# Fitting a nanobody to the helices of a plant SNARE

How does a binder grip a surface where oily side chains lie among charged ones? Covering the oily groups is favorable, but covering a charge strips away its water, a cost that a new polar partner must repay. That was the problem posed by a largely helical site on Plant SNARE 13-like, a flowering-plant protein.

The target, possibly a single domain of that protein: MASELQMSPQLEQIDGEIHDNFRALANGFQKLDKIKDPNRQSKQLEELTGKMRECKRLIKEFDRELKDEESGNSPEINKQLNERKQSLIKELNSYVALRKTYMSSLGNKRVELFDMGPGGSDPAAEDNVQMASCEI

The starting nanobody: QVQLQESGGGLVQPGGSLRLSCAASGSDFDLYQMGWYRQAPGKQREQVATIMGLSVTDYADSVKGRFTISRDNAKNTVYLQMNSLKPEDTAVYYCNARRFLGGGGSVDSWGQGTQVTVSS

Modelled complex:
């Protein structure tokens, strides 16, 4: 049975914001899966990309606050907080991976419909392919 | 593409607990939304719980606070902990794996189901 993690009010606030963004990401991918219009797909992907960037920023804030608190915590609490951070990173990276899969499929679909040769690709779809995973 | 096998069903008294398991075969388990659905005799199959990512869960109102979905991606397994069971929870419980595909389509895979019976 896992112990309940004790977090400062500051870490709890940051953690809560990250989880709100994870729910928005999950909901957004569920909605995206039902969208067939390429323009609406691109706009939804842009929104999801923004939420992933916000999650990355928030995880960096979590890491900074965790480090600021380290000297005031027991070694066991610091270990648990670092494990929490790694779990947050892993979950964000699962959404980054899902986005990459979606972008690859979307790019193939647009090429098949509008085989335009060199320079005819949808620039917005290609700009969204390269979101880096979170590294902390 | 993924094959699912449920286990852990059975007969239990009201107020009792069961833990369902669903083992998945195949790759990319961490990309699937996993879920539990149930179908009682004469009724439509209904969503019980889903989990996306590691932490984003949704529950039917009738099971909130009593059931908990979780997953272990290292074991390719999803779980449903069912506590405070009621006769109305009696149903065949099915595991679902949904893979989101680009281009506006998803693919569902279903297990064969496990019977849960709650009666005195």
């Amino acid at each position: 049975m896992a112990s309940e993690l004790q977090m400062s009010p500051q870490l709890e606030q940051i953690d809560g914001e990250i989880h709100d963004n994870f729910r928005a990401l999950a909901n957004g991918f569920q909605k995206l899966d039902k969208i067939k219009d390429p323009n609406r797909q691109s706009k939804q992907l842009e929104e999801l990309t923004g939420k992933m960037r916000e999650c990355k920023r928030l995880i960096k804030e979590f890491d900074r606050e965790l480090k600021d608190e380290e000297s005031g915590n027991s070694p066991e609490i610091n270990k648990q907080l670092n494990e929490r951070k790694q779990s947050l990173i892993k979950e964000l990276n699962s959404y980054v991976a899902l986005r990459k899969t979606y972008m690859s499929s979307l790019g193939n679909k647009r090429v098949e419909l509008f085989d335009m040769g060199p320079g005819g690709s949808d620039p917005a779809a290609e700009d969204n392919v390269q979101m880096a995973s979170c590294e902390i | 593409q993924v094959q699912l096998q449920e286990s852990g069903g059975g007969l239990v008294q009201p107020g009792g607990s069961l833990r369902l398991s669903c083992a998945a075969s195949g790759s990319d388990f961490d990309l699937y939304q996993m879920g539990w659905y149930r179908q009682a005799p004469g009724k439509q199959r209904e969503q019980v719980a889903t989990i996306m990512g590691l932490s984003v869960t949704d529950y039917a109102d009738s099971v909130k606070g009593r059931f908990t979905i979780s997953r272990d991606n290292a074991k390719n397994t999803v779980y449903l902990q069912m506590n405070s069971l009621k006769p109305e929870d009696t149903a065949v419980y099915y595991c679902n794996a949904r893979r989101f595909l680009g281009g506006g389509g998803s693919v569902d895979s279903w297990g064969q189901g496990t019977q849960v019976t709650v009666s005195s």

Numbering runs sequentially along each chain, with no antibody scheme, and CDR1 to CDR3 are the nanobody's binding loops. All structures and outcomes came from computation, not experiment. A script chose the edits and applied them to the working design, the best one so far.

## 1. L31H and V56N

Computationally, the binder carrying L31H and V56N bound far less favorably than the starting design. In CDR1, L31 had grazed the target's S94, A97, L98 and T101, while V56 in CDR2 had rested against F22, R23 and A26. Both edits put polar groups beside partly oily patches, a plausible cost, but no reliable pose emerged to test that idea.

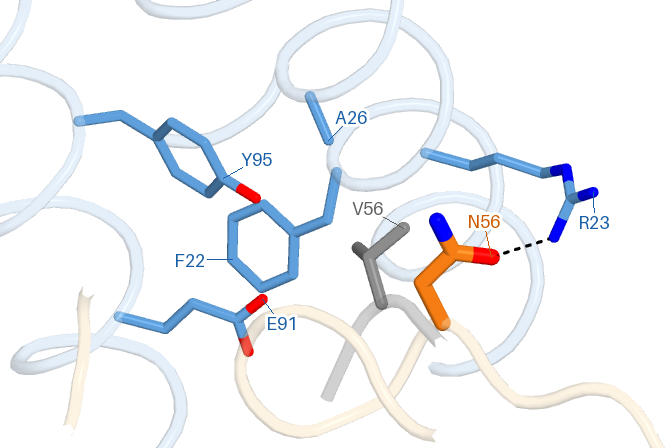
V56N near target F22, R23 and A26, with the old side chain gray, the new one orange and target residues blue. In every panel, a dashed line is a polar contact in that particular model; the text goes by what most predictions agree on, which may be fewer bonds.

## 2. S55G and G102D

With the edits S55G and G102D, the predicted hold on the target became much looser. S55 in CDR2 had hydrogen-bonded to the target's E91 through both backbone and side chain, and glycine has no hydroxyl to offer. In CDR3, aspartate added charge where G102 had brushed target Y102 and S105. The model could not place this binder convincingly, and either edit could have been responsible.

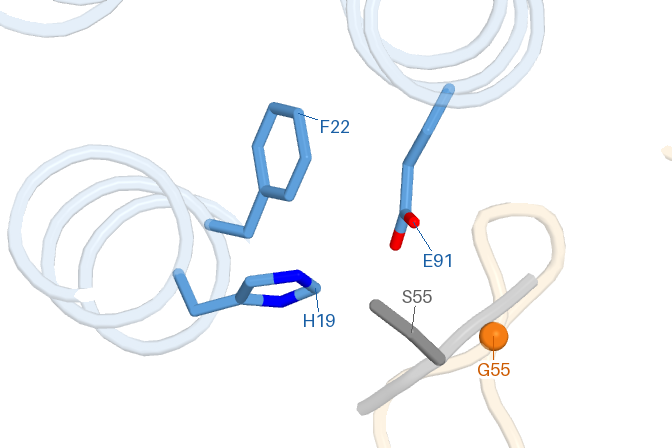
S55G laid onto the earlier pose, near target H19, F22 and E91.

## 3. D58G and G104Q

At first pass, D58G with G104Q seemed to hurt predicted binding. D58 in CDR2 had formed a salt bridge with the target's R23, whereas glycine made no lasting contact. In CDR3, G104 had skimmed target D33, K36 and their neighbors, but glutamine only grazed S105. Losing the charge pair was a reasonable, though unisolated, explanation.

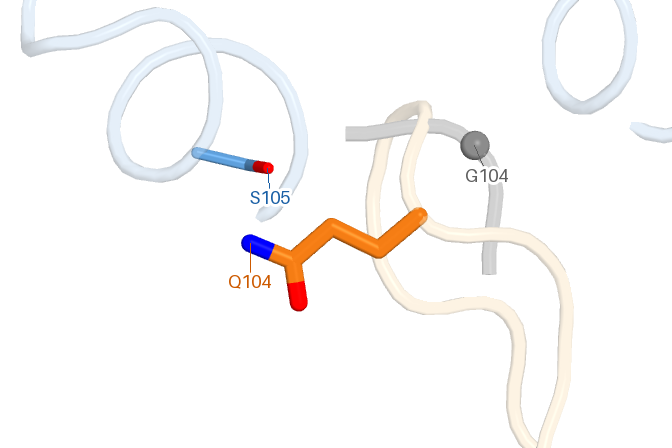
G104Q near target S105, with the old binder laid onto the new pose.

## 4. T57W and G102F

Were T57W and G102F adopted, the model indicated, the target would be held far more weakly. T57 in CDR2 had bonded to the target's R23 through its backbone, and G102 had lain near target Y102 and S105. Two large rings may have crowded these loops, although no dependable pose showed it. The starting sequence remained the working design.

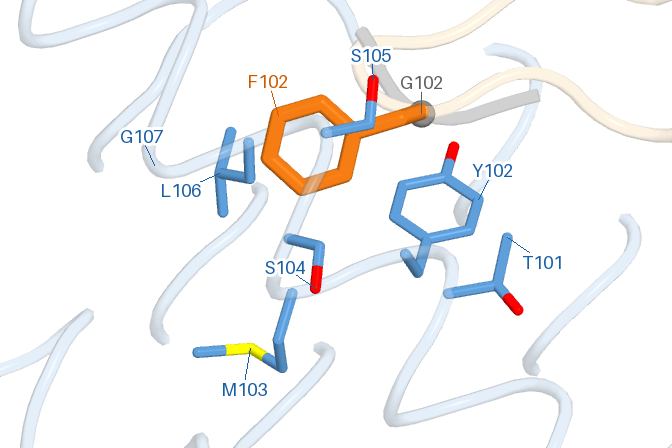
G102F laid onto the earlier pose, beside target T101, Y102 and S105.

## 5. Q33R

For the variant Q33R, predicted affinity increased relative to the working design. This CDR1 position hydrogen-bonded to the target's Q30 both before and after, while binder M52 lost its packing against target Y95. Arginine reaches farther and offers more hydrogen-bond donors, which may have suited this polar spot, but the contacts alone did not explain the gain. Q33R was carried forward.

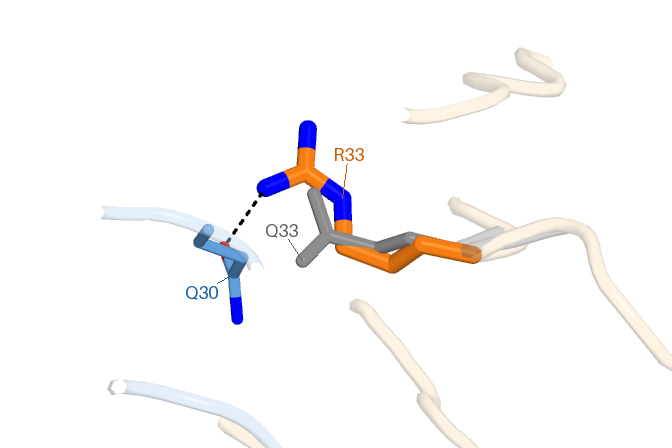
Q33R beside target Q30.

## 6. L31V and G105Y

Given L31V and G105Y, the binder was predicted to bind less readily. L31 in CDR1 had nestled against the target's A97 and L98, which the shorter valine hardly reached. In CDR3, position 105 went from brushing target D33 to bonding with it through the backbone. In this setting, the new bond apparently did not make up for the thinner packing.

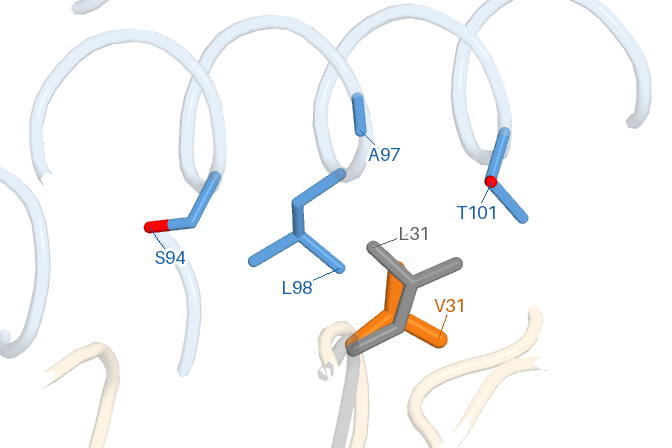
L31V facing target S94, A97, L98 and T101.

## 7. M52L and L54A

In the calculations, the binder carrying M52L and L54A bound far less favorably than the working design. Both edits fell in CDR2. M52 had lain against the target's A26 and Q30, and leucine kept only A26. L54 had packed against target K90 and E91 and made a backbone hydrogen bond to E91, which alanine merely grazed. The loop had probably lost too much close contact.

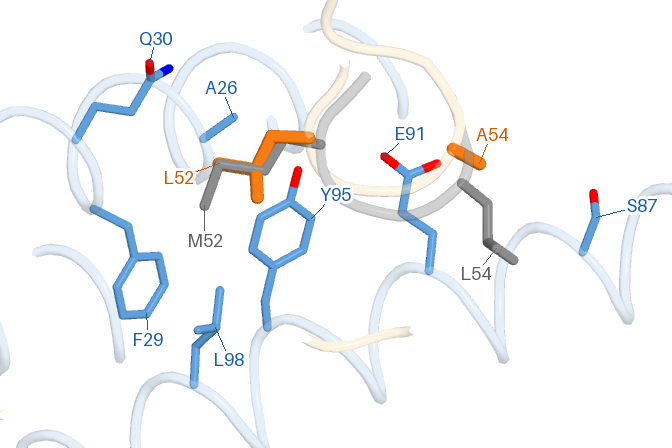
M52L and L54A, with target A26, Q30, E91 and Y95.

## 8. R33S and G104T

The edits R33S and G104T left the modelled hold much looser. Serine lost the hydrogen bond from R33 to the target's Q30, presumably being too short. In the working design, G104 had made a backbone-to-backbone bond with target D33, and threonine lost that too. Neither new residue touched the target consistently.

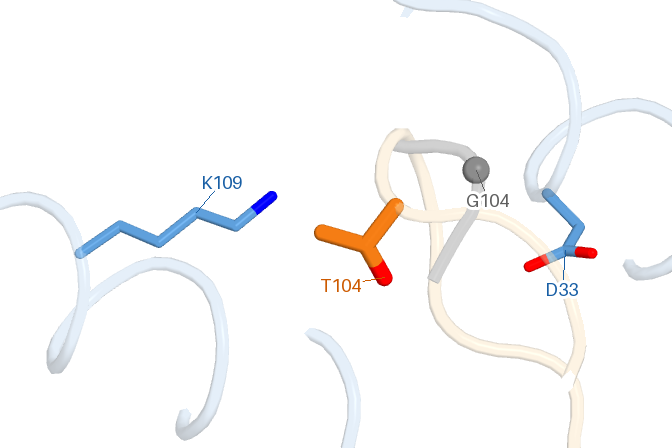
G104T near target D33 and K109.

## 9. G104D

On a first look, G104D seemed neutral for predicted binding. Aspartate gave up the backbone bond to the target's D33 and found no stable partner. Elsewhere, however, binder R98 gained a salt bridge to D33, and M52 regained target Y95. These gains may have offset the loss, so glycine was not indispensable here. The working design still carried only Q33R.

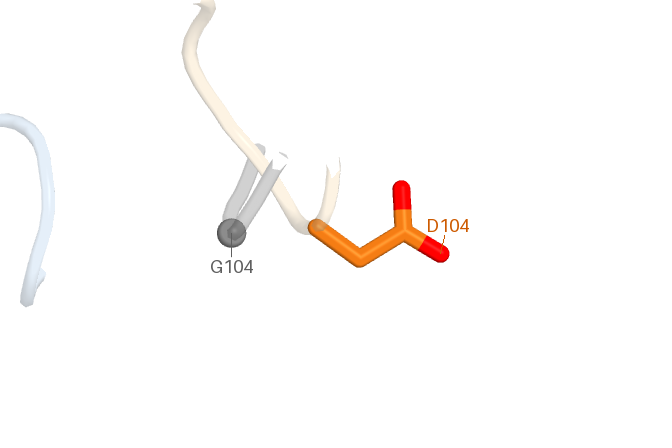
G104D, with the old binder laid onto the new pose and no target residue close enough to draw.

## 10. T57I and F100G

With T57I and F100G adopted, the target was expected to be held more tightly. Isoleucine kept the backbone bond to the target's R23. In CDR3, F100 had pressed against target Q30 and D33, whereas glycine only skimmed D33 and Y102.

The interface also shifted elsewhere. Binder L31 gained packing on target S94, M52 gained Y95, and G105 made a backbone bond with D33. Meanwhile, R33 lost its hydrogen bond to Q30, M52 its packing there, and S106 its bond to D33. Removing a ring from a polar patch may have let the loops resettle, but neither edit was tested alone. Both joined the working design.

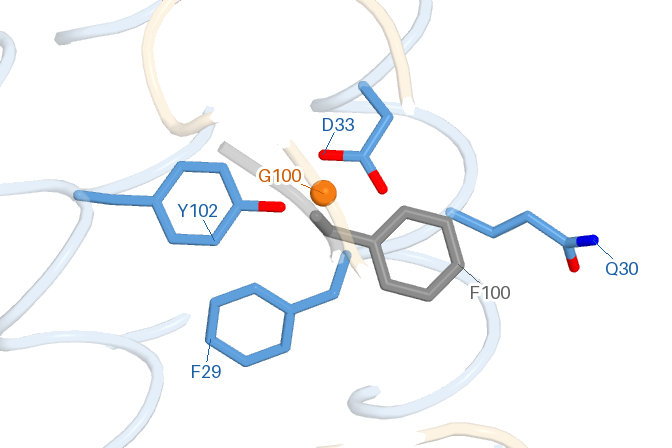
F100G near target F29, Q30, D33 and Y102.

## 11. V56Y and S106N

For the variant with V56Y and S106N, computed affinity fell far below that of the working design. V56 had sat against the target's F22, R23 and A26, while S106 in CDR3 had only brushed D33. As with V56N, no trustworthy pose appeared. The patch may prefer a small nonpolar side chain, though both replacements came with a second edit.

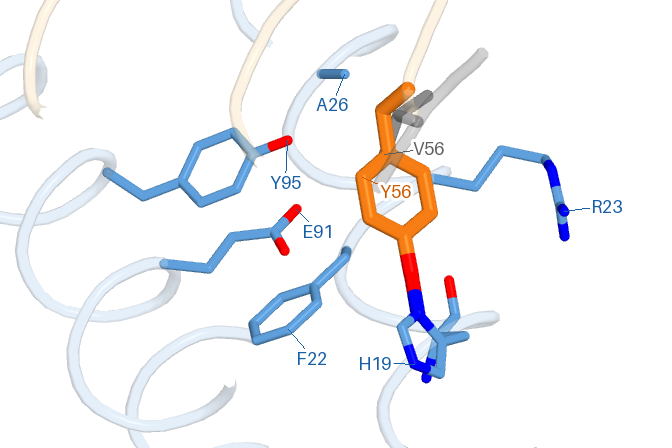
V56Y among target F22, R23, A26 and Y95.

## 12. D30W and G104L

Bearing D30W and G104L, the binder was predicted to bind far less readily. In CDR1, tryptophan merely grazed the target's S94, as aspartate had. Leucine traded the light contacts of G104 with target D33, I35 and Q41 for one with K109, and binder L31 lost its packing on S94. The added hydrophobic bulk seemingly found nowhere to bury itself.

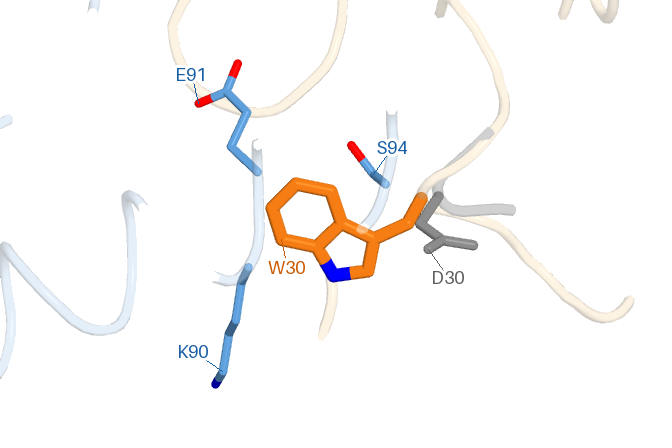
D30W near target K90, E91 and S94.

## 13. R33K and L54S

Computationally, the binder carrying R33K and L54S bound much less favorably, and in a different pose. R33 had by now been bonding to the backbone of the target's A26 and packing against Q30, whereas lysine formed a salt bridge with D33. Serine lost both the packing and the backbone bond of L54 to target E91, and just brushed S94. The new charge pair apparently could not replace those anchors.

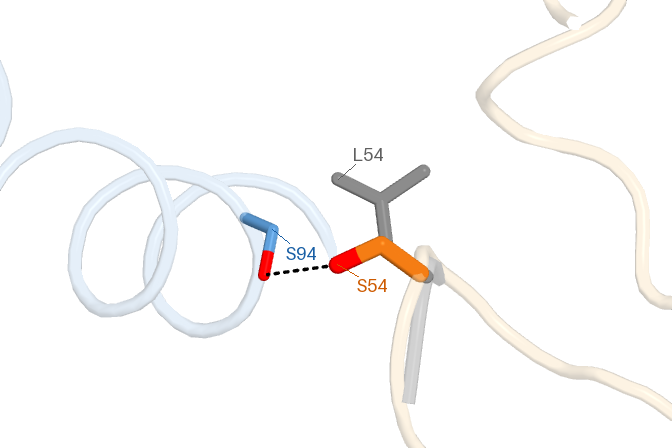
L54S near target S94, with the old binder laid onto the new pose.

## 14. L31V and G105Y

The edits were again L31V and G105Y, and this time the predicted hold was tighter. Valine gave up the target's S94 but packed against A97 and L98. Tyrosine exchanged the backbone bond with target D33 for packing against K36, whose long aliphatic stem can suit a ring. Binder R99 gained a hydrogen bond to target T101 and G104 a backbone bond to K36, while G102 lost one to S105.

Only T57I and F100G separated this design from design 6, so they probably changed how the pair could fit. Both new edits were kept.

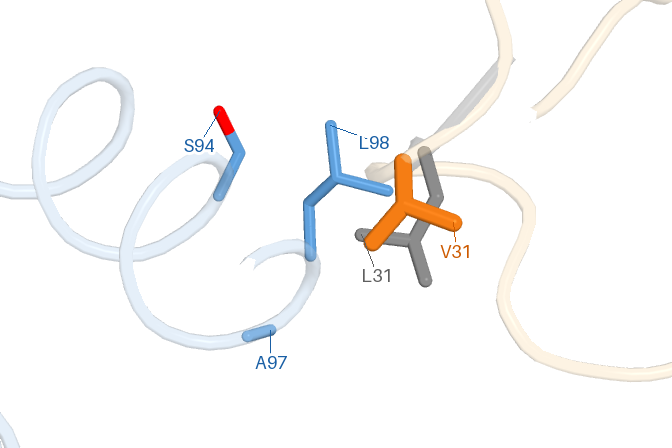
L31V beside target S94, A97 and L98.

## 15. M52V and G100I

At first pass, M52V with G100I seemed to hurt predicted binding badly. M52 had spanned the target's A26 and Y95, perhaps too far for valine. Isoleucine restored bulk where G100 had lightly touched target D33, T101 and Y102. With no credible pose, both explanations stayed tentative.

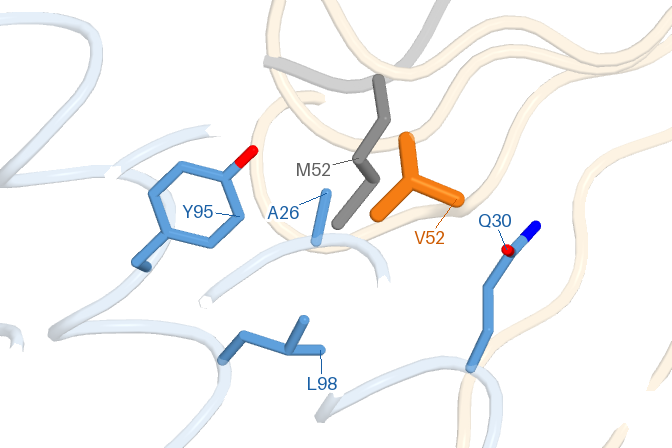
M52V near target A26, Q30, Y95 and L98.

## 16. L54I and G103S

Were L54I and G103S adopted, the target would be held far more weakly, according to the model. Isoleucine kept the backbone bond to the target's E91 but lost the packing. In CDR3, serine preserved the backbone bond of G103 to target S105. Leucine's shape may have mattered, or glycine's flexibility, but the contacts changed little for so large a drop.

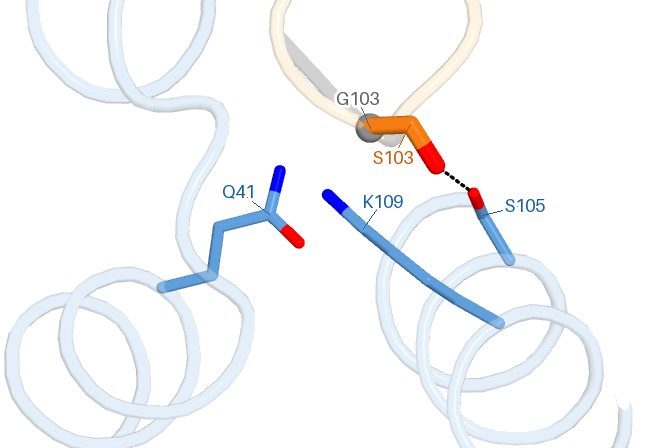
G103S near target Q41, S105 and K109.

## What this target wants

The best was design 14, carrying L31V, Q33R, T57I, F100G and G105Y. Its interface was confidently modelled, and its predicted binding far exceeded that of the starting nanobody.

Its sequence: QVQLQESGGGLVQPGGSLRLSCAASGSDFDVYRMGWYRQAPGKQREQVATIMGLSVIDYADSVKGRFTISRDNAKNTVYLQMNSLKPEDTAVYYCNARRGLGGGYSVDSWGQGTQVTVSS

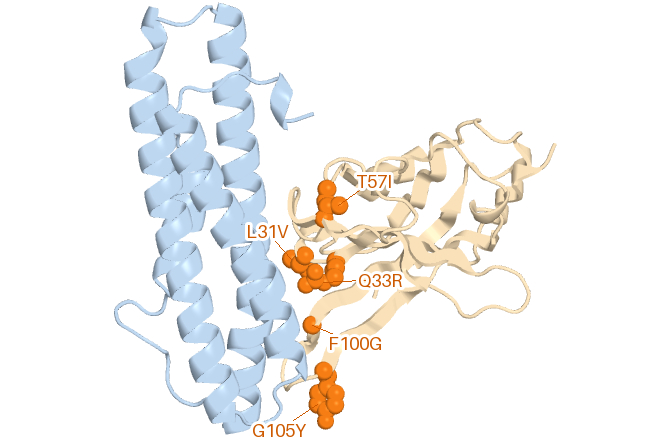
The final complex, with the target pale blue, the binder pale orange and side chains that differ from the start as orange spheres.

The predictions favored keeping the core of CDR2: a long, flexible M52 against target A26 and Y95, a small nonpolar V56 against F22, R23 and A26, and L54 and S55 gripping E91 through packing and hydrogen bonds. In CDR1 they favored arginine at 33, reaching target A26 and Q30, and an aliphatic residue at 31 against A97 and L98.

In CDR3, the favored arrangement had R99 bonding to target T101, and the backbones of G103 and G104 bonding to S105 and K36. Tyrosine at 105 lay against K36, but with V31 it paid off only once I57 and G100 were present.

The predictions argued against shortening or reshaping residues 52 and 54, putting polar or bulky groups at 56, and adding hydrophobic bulk at 30, 100, 102 or 104. Those warnings all came from paired edits, so each remains an inference about the individual position.